A lone arginine, set in a loop, is the only basic residue in this site on L-2-amino-thiazoline-4-carboxylic acid hydrolase from a Cytophagales bacterium. The rest of the site spreads over helices and loops, mixing glutamates and glutamines with hydrophobic side chains. The binder is a nanobody, numbered sequentially along the chain rather than by an antibody scheme.

Target: MKRLLNQEAIITLPLKFIAEFGRHPRLSVFTAWATRLTARLVYRLVRPQPAHTPQQLAEAWIQMMPARGLGFFTTPEITEKTAYAEIHVHCPLRDTGNVEACYRLMNYDRQLMDKTGGQLVVLESQANSGKPYCRLALRAKGEDISDLVPAHWHTSATV

Starting nanobody: QVQLVESGGGLVQAGGSLRLSCAASGFTGSINRGHWYRQAPGKEREWVAAIFNSGGSTHYADSVKGRFTISRDNAKNTVYLQMNSLKPEDTAVYYCNVLLNIGSSIYRDYWGQGTQVTVSA

Predicted starting complex, target first:
Amino acid sequence: MKRLLNQEAIITLPLKFIAEFGRHPRLSVFTAWATRLTARLVYRLVRPQPAHTPQQLAEAWIQMMPARGLGFFTTPEITEKTAYAEIHVHCPLRDTGNVEACYRLMNYDRQLMDKTGGQLVVLESQANSGKPYCRLALRAKGEDISDLVPAHWHTSATV
Amino acid sequence: QVQLVESGGGLVQAGGSLRLSCAASGFTGSINRGHWYRQAPGKEREWVAAIFNSGGSTHYADSVKGRFTISRDNAKNTVYLQMNSLKPEDTAVYYCNVLLNIGSSIYRDYWGQGTQVTVSA
Repeated sequence: MKRLLNQEAIITLPLKFIAEFGRHPRLSVFTAWATRLTARLVYRLVRPQPAHTPQQLAEAWIQMMPARGLGFFTTPEITEKTAYAEIHVHCPLRDTGNVEACYRLMNYDRQLMDKTGGQLVVLESQANSGKPYCRLALRAKGEDISDLVPAHWHTSATV
Repeated sequence: QVQLVESGGGLVQAGGSLRLSCAASGFTGSINRGHWYRQAPGKEREWVAAIFNSGGSTHYADSVKGRFTISRDNAKNTVYLQMNSLKPEDTAVYYCNVLLNIGSSIYRDYWGQGTQVTVSA
């Protein structure tokens, strides 16, 4: 096969490679470095406008997602303080329970939002939520986030 | 009371053109971001095109790039999809999805009911 046959495979192959490094806590420095470098490059290539509102953060975030898989990245609801975003790409960590690996890999998205003027909390991870998507909260930098419960604080669901 | 009305679908020969419209009403704000999706019989819904609020930048799936153009008319709160050089594989129900400002700083996405596009060989 000389060509990829579906959009999900094109998106998931790089994620599978990065996820192998992110599963290993002893490689956490490499994972942090790789995600930060990748975010810096993507931010410089996309050059989104600085964001000050949840709507602006949502638009910047989705513009920095892979164009081929853009339909897998949605922002279904934006409130006065919070943009809610969802990632519907099949995650290699889905149902593994390894939400800590998800946290390490999501440093990529946290770095993108930091550079844009925001902060990002993963509310629900495919690793331990039983859902086929991740749910994120985006807020302006400096806003209170004490009401947000990150996915990696949750205990694994009993099966 | 938000309503999305899709129009412009129909039957067309291969190589032809259609223009889809998605008009939003029943709210006091504006369209923020527009998307077009399509779903062929027996297949999953796939994304086709997007138009962003920031500077009106546009994005396309590889299968339609160069043939389809998404645009918007903010005065009419309408998103358009101009479809040129249509192929039989473009046959699908086309859905608009728009992120609307429904009041103050509150946004929510809405889906149209779909419009059929059929491209004959």

Every structure and binding effect here is a model's best guess, and none has been measured. Each variant is built on, and compared with, the best design so far, called the incumbent. Mutations are always in the binder.

## Variant 1: R33L

In CDR1, R33 lies against the target's I62 and hydrogen-bonds to its T75. With R33L installed, the nanobody is predicted to be a far inferior binder. The model cannot place it reliably, and the starting design stays. Leucine cannot supply the hydrogen bond, which may matter in this background.

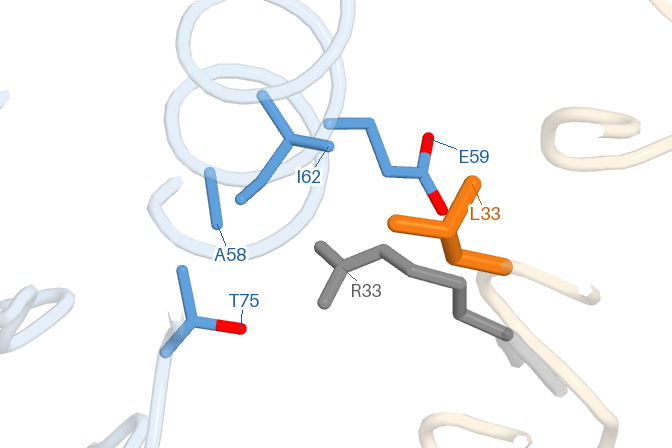
R33L near target A58, E59, I62 and T75, with the old side chain gray, the new one orange and target residues blue. Dashes in these pictures mark polar contacts in a single prediction; the text counts only contacts that most of the models share.

## Variant 2: R33L/N53S/D109E

R33L returns with two partners. N53 in CDR2 bonds through its backbone to target E59, while D109 in CDR3 rests on target P76 and shares a backbone hydrogen bond with it. Our model suggests that the trio enhances recognition of the target, and it becomes the incumbent.

L33 only grazes I62 and T75, and E109 keeps the P76 contacts. S53 adds a side-chain hydrogen bond to E59, and the binder's I106 settles against target T79. The hydroxyl suits a carboxylate and may offset the lost arginine, though the partners are not tested separately.

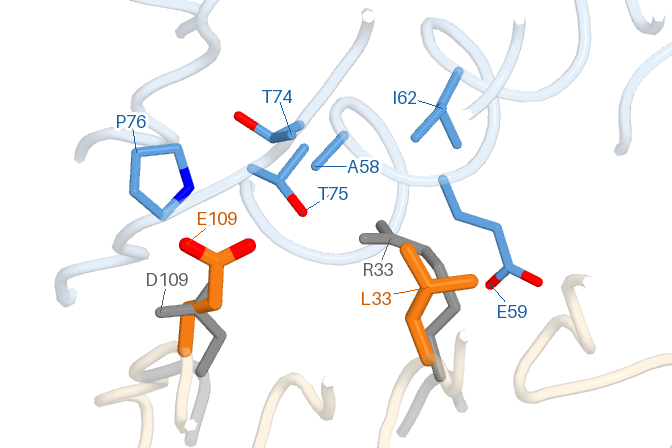
D109E and R33L, with target E59, I62, T75 and P76.

## Variant 3: N32A

N32 in CDR1 rests against target Q55. Once N32A is introduced, the predicted interaction weakens sharply. No dependable pose emerges, and variant 2 stays. A methyl group probably covers the glutamine less well than an amide does.

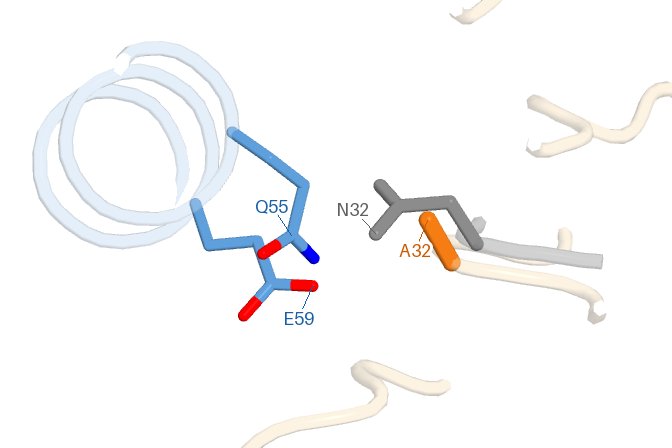
N32A beside target Q55 and E59.

## Variant 4: S54T/Y107K/R108K

S54 in CDR2 only brushes target E59. In CDR3, Y107 lies against target Q55 and I78 and pairs backbones with I78, while R108 forms a salt bridge with target E77. With all three mutations installed, the design is expected to bind far worse, and it is dropped.

Its placement is uncertain. Lysine keeps the charge at 108 but offers no flat ring at 107, a plausible cost that cannot be separated from the other changes.

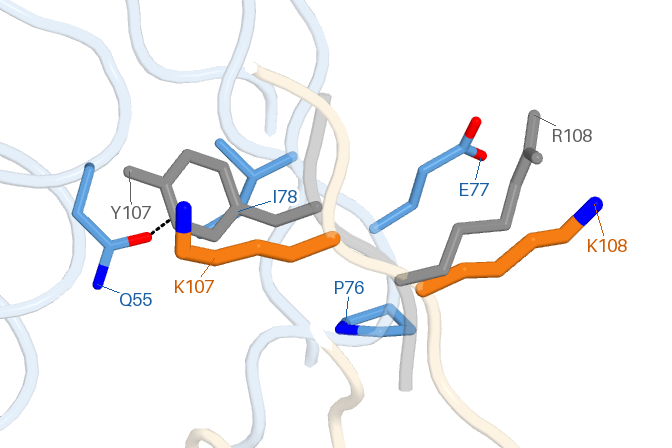
Y107K and R108K, with target Q55, P76, E77 and I78.

## Variant 5: L33I/S54L/Y107W

L33 has slight contact with target I62 and T75, as S54 does with E59, and Y107 spans Q55 and I78. Our model suggests that this set severely hinders recognition, so the incumbent is unchanged. There is no trustworthy pose to inspect. Tryptophan may be too bulky, or leucine a poor neighbour for the glutamate.

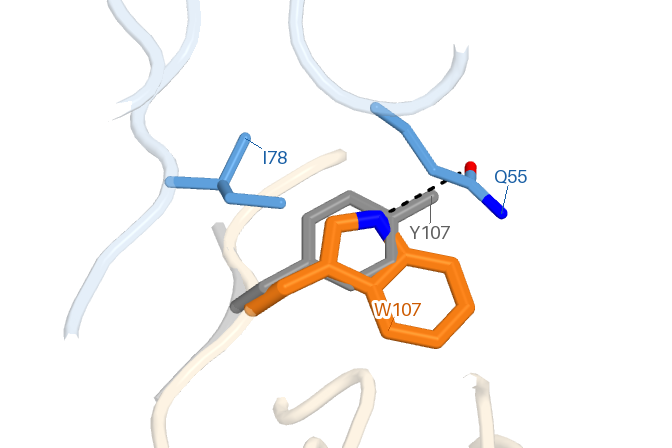
Y107W beside target Q55 and I78.

## Variant 6: R108H

This mutation alters only R108, the salt-bridge partner of target E77. Once R108H is introduced, the computed interaction weakens greatly, and the arginine stays. The nanobody no longer docks convincingly. Histidine is shorter and mostly neutral, so the likely loss is a positive charge within reach of E77.

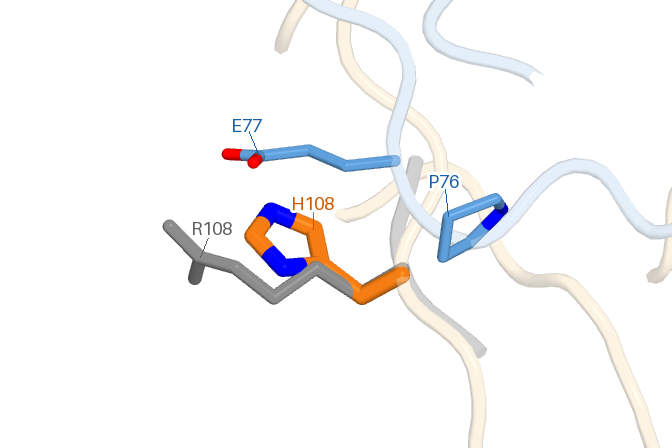
R108H laid onto the earlier design's pose, near target P76 and E77.

## Variant 7: N32S/F52E/S54P

N32 meets target Q55, and S54 skims E59. F52 in CDR2 covers target I62, Q63 and L70. With these mutations installed, the nanobody is predicted to be a much poorer binder, and variant 2 holds.

The model finds no reliable pose. Glutamate would put charge on a largely hydrophobic patch near the acidic E59, and proline may distort CDR2. Any of the three could contribute.

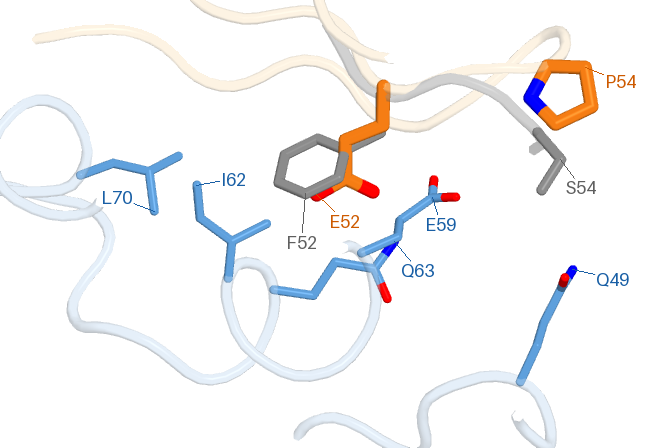
F52E and S54P laid onto the earlier design's pose, with target E59, I62, Q63 and L70.

## Variant 8: G34A

G34 in CDR1 has no persistent contact with the target. Our model suggests that G34A enhances recognition, and the variant takes over as incumbent. A34 makes no lasting contact either, but its neighbour L33 now sits firmly against target I62. The effect seems indirect: alanine restricts the backbone more than glycine and may steady the loop.

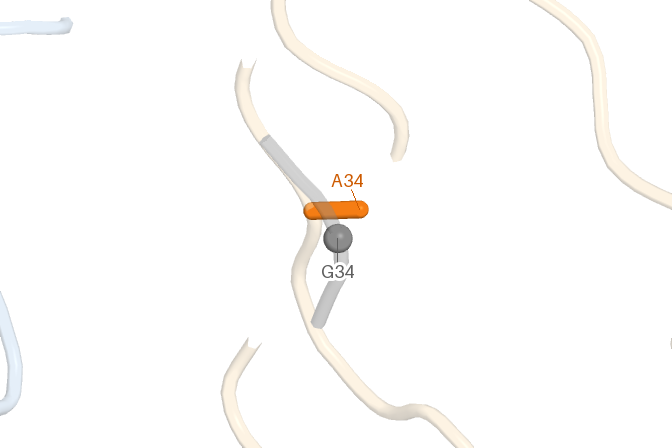
G34A, with no target residue close enough to be drawn.

## Variant 9: Y107G/E109W

Y107 and E109 hold backbone hydrogen bonds to target I78 and P76, and the tyrosine also leans on Q55 and I78. Once Y107G/E109W is introduced, the modelled interaction weakens drastically, leaving variant 8 in place. The pose is unresolved. Glycine removes the ring and probably loosens the paired backbone, although the bulky tryptophan may share the blame.

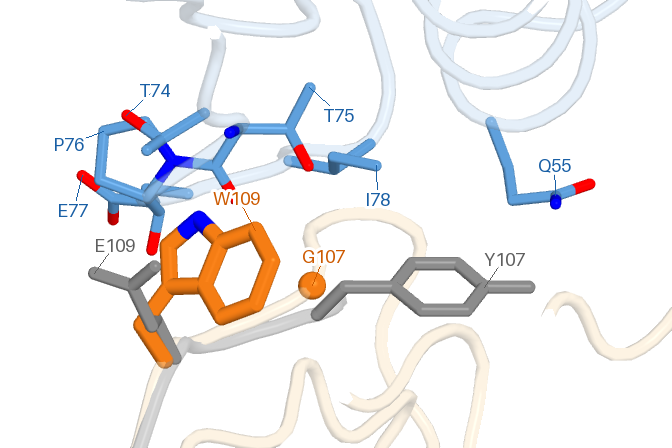
E109W and Y107G laid onto the earlier design's pose, with target Q55, P76, E77 and I78.

## Variant 10: F52G/S54D

In this incumbent, F52 contacts target E59, I62, Q63 and L70, and S54 hydrogen-bonds to E59 through both backbone and side chain. With F52G/S54D installed, the nanobody is expected to be a far weaker binder, and the pair is discarded.

No credible docking results. Glycine would leave the hydrophobic patch bare, and aspartate would set one carboxylate against another.

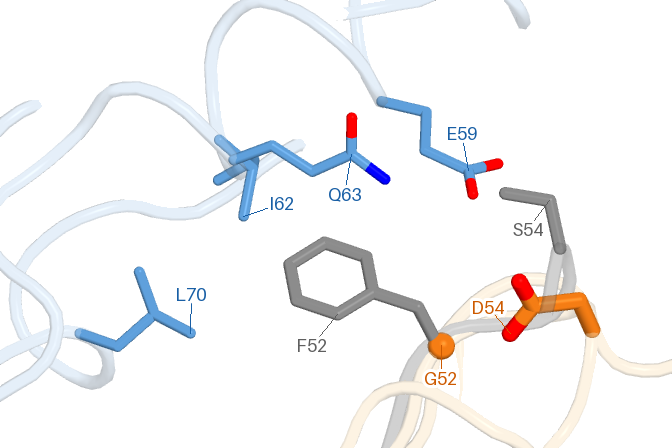
F52G and S54D laid onto the earlier design's pose, with target E59, I62, Q63 and L70.

## Variant 11: N32A

N32, still resting on target Q55, is shortened again, now with A34 present. Our model suggests that N32A hinders recognition, though less severely than before, and variant 8 remains.

A pose survives this time. A32 only brushes Q55 and E59, and L33 loses its hold on I62. A new hydrogen bond from S53 to Q55 apparently does not make up for the looser CDR1.

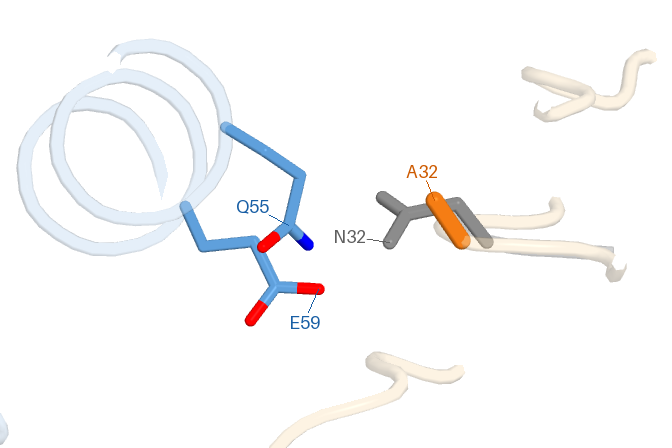
N32A, with target Q55 and E59.

## Variant 12: A50I/N101Q

A50 in CDR2 just reaches target L70, while N101 in CDR3 has no stable target contact. Once A50I/N101Q is introduced, the predicted interaction strengthens, giving a new incumbent.

I50 lightly touches both I62 and L70, and Q101 remains uninvolved. N32 gains a hydrogen bond to Q55, and S53 a backbone bond to E59, while L33 eases off I62 and the S54 side chain releases E59. Isoleucine suits the hydrophobic patch and may reseat the loops, but neither mutation is isolated.

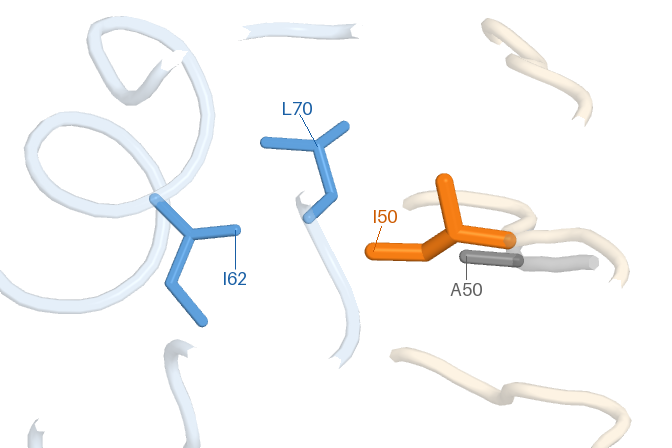
A50I near target I62 and L70.

## Variant 13: N32A/I106R

N32 now both touches and hydrogen-bonds to target Q55, and I106 in CDR3 lies on target T79. With N32A/I106R installed, the nanobody is predicted to be a roughly equivalent binder, so variant 12 stays.

A32 skims Q55 and E59, R106 skims I78, T79 and E80, and L33 comes to rest on E59. The contacts do not explain why alanine is tolerated here. Positive charge near E80 might compensate, or this background may be more forgiving.

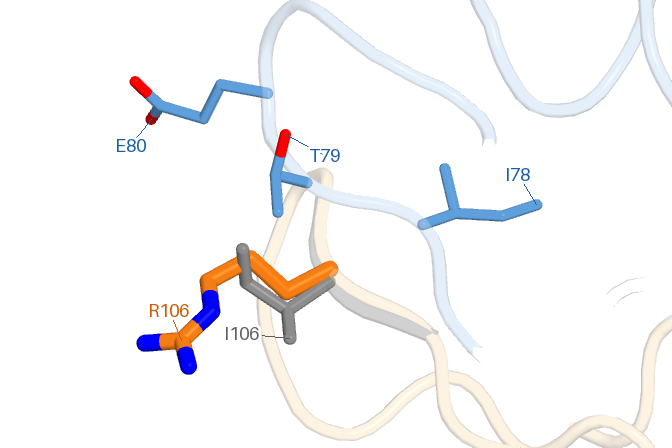
I106R beside target I78, T79 and E80.

## Variant 14: S53H

S53 bonds to target E59 through backbone and hydroxyl. Our model suggests that S53H has little effect on recognition, and it is not carried forward. H53 keeps only the backbone bond, while the S54 side chain takes up E59 again. The two neighbours appear able to share this job.

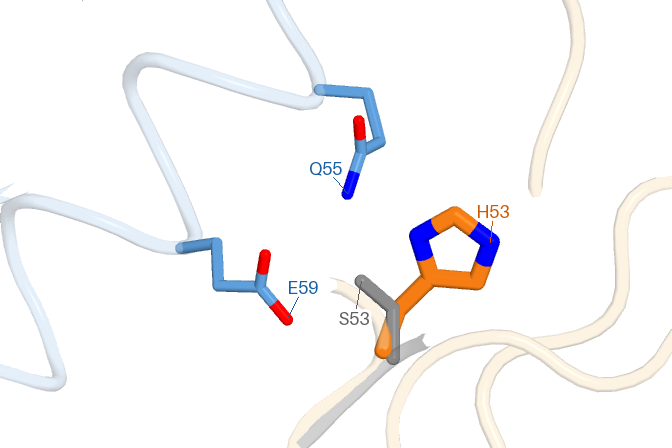
S53H near target Q55 and E59.

## Variant 15: L99S/E109I

In CDR3, L99 grazes target T75 and I78, and E109 rests on P76 and pairs backbones with it. Once L99S/E109I is introduced, the computed interaction persists essentially unaltered, and the incumbent is retained.

S99 has no lasting contact, while I109 preserves both P76 interactions, suggesting that they need no charge. Framework E44 also moves clear of the like-charged target E8, with no net benefit.

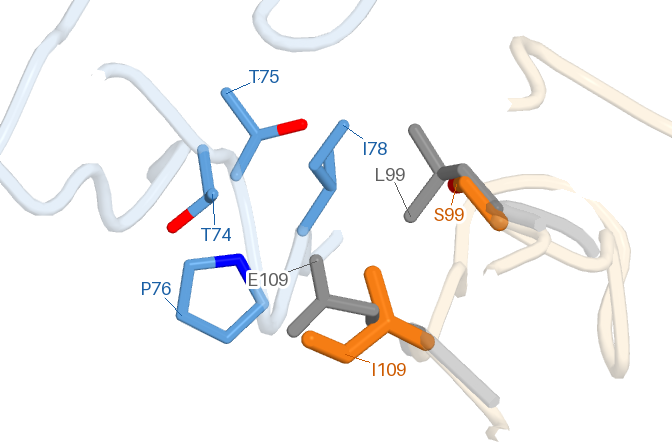
E109I and L99S, with target T74, T75, P76 and I78.

## Variant 16: F52Y/S105P/I106Q

F52 covers target E59, I62, Q63 and L70. In CDR3, S105 meets target E80 and I106 meets T79. With these three mutations installed, the nanobody is predicted to be a markedly inferior binder, and they are rejected.

Y52 loses L70, P105 still contacts E80, and Q106 only brushes I78 and T79. L33 gains contact with E59, but the N32 hydrogen bond to Q55 and the S53 backbone bond to E59 disappear. The added hydroxyl may shift CDR2, though proline or glutamine could equally disturb CDR3.

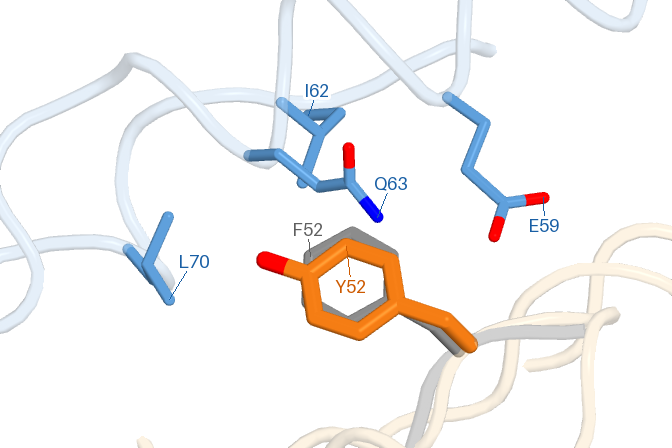
F52Y, with target E59, I62, Q63 and L70.

## The resulting design

The best design is variant 12, carrying R33L/G34A/A50I/N53S/N101Q/D109E. It is predicted to bind far better than the starting nanobody, with a confidently modelled interface.

Final nanobody: QVQLVESGGGLVQAGGSLRLSCAASGFTGSINLAHWYRQAPGKEREWVAIIFSSGGSTHYADSVKGRFTISRDNAKNTVYLQMNSLKPEDTAVYYCNVLLQIGSSIYREYWGQGTQVTVSA

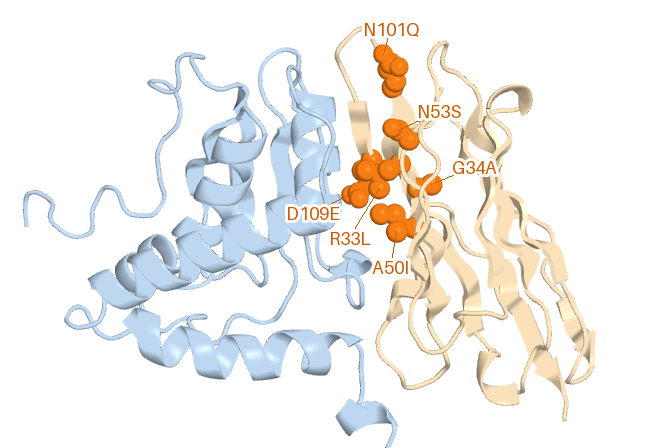
The whole final complex, with the target pale blue, the binder pale orange and side chains that differ from the start as orange spheres.

## What this target wants

The predictions favor a CDR3 that runs along target P76 to E80, pairing backbones through binder positions 107 and 109. They favor arginine at 108 for E77 and tyrosine at 107 for Q55 and I78, although Y107 is only ever replaced alongside other mutations. Position 109 keeps its contacts as aspartate, glutamate or isoleucine.

In CDR2, they favor phenylalanine at 52 over target I62 and L70, isoleucine beside it at 50, and hydrogen-bond donors at 53 and 54 for E59. In CDR1, they favor alanine at 34 and, depending on background, asparagine at 32 for Q55. The framework contacts are never varied: Y37, W47 and H59 gather around target L70 and G71, and D62 forms a salt bridge with the lone arginine, R68.

The clearest things to avoid are histidine at 108 and removing R33 from the starting design with no other change. On evidence from combined mutations only, the predictions also disfavor replacing either ring at 52 or 107, or putting acidic, bulky or proline residues at 54.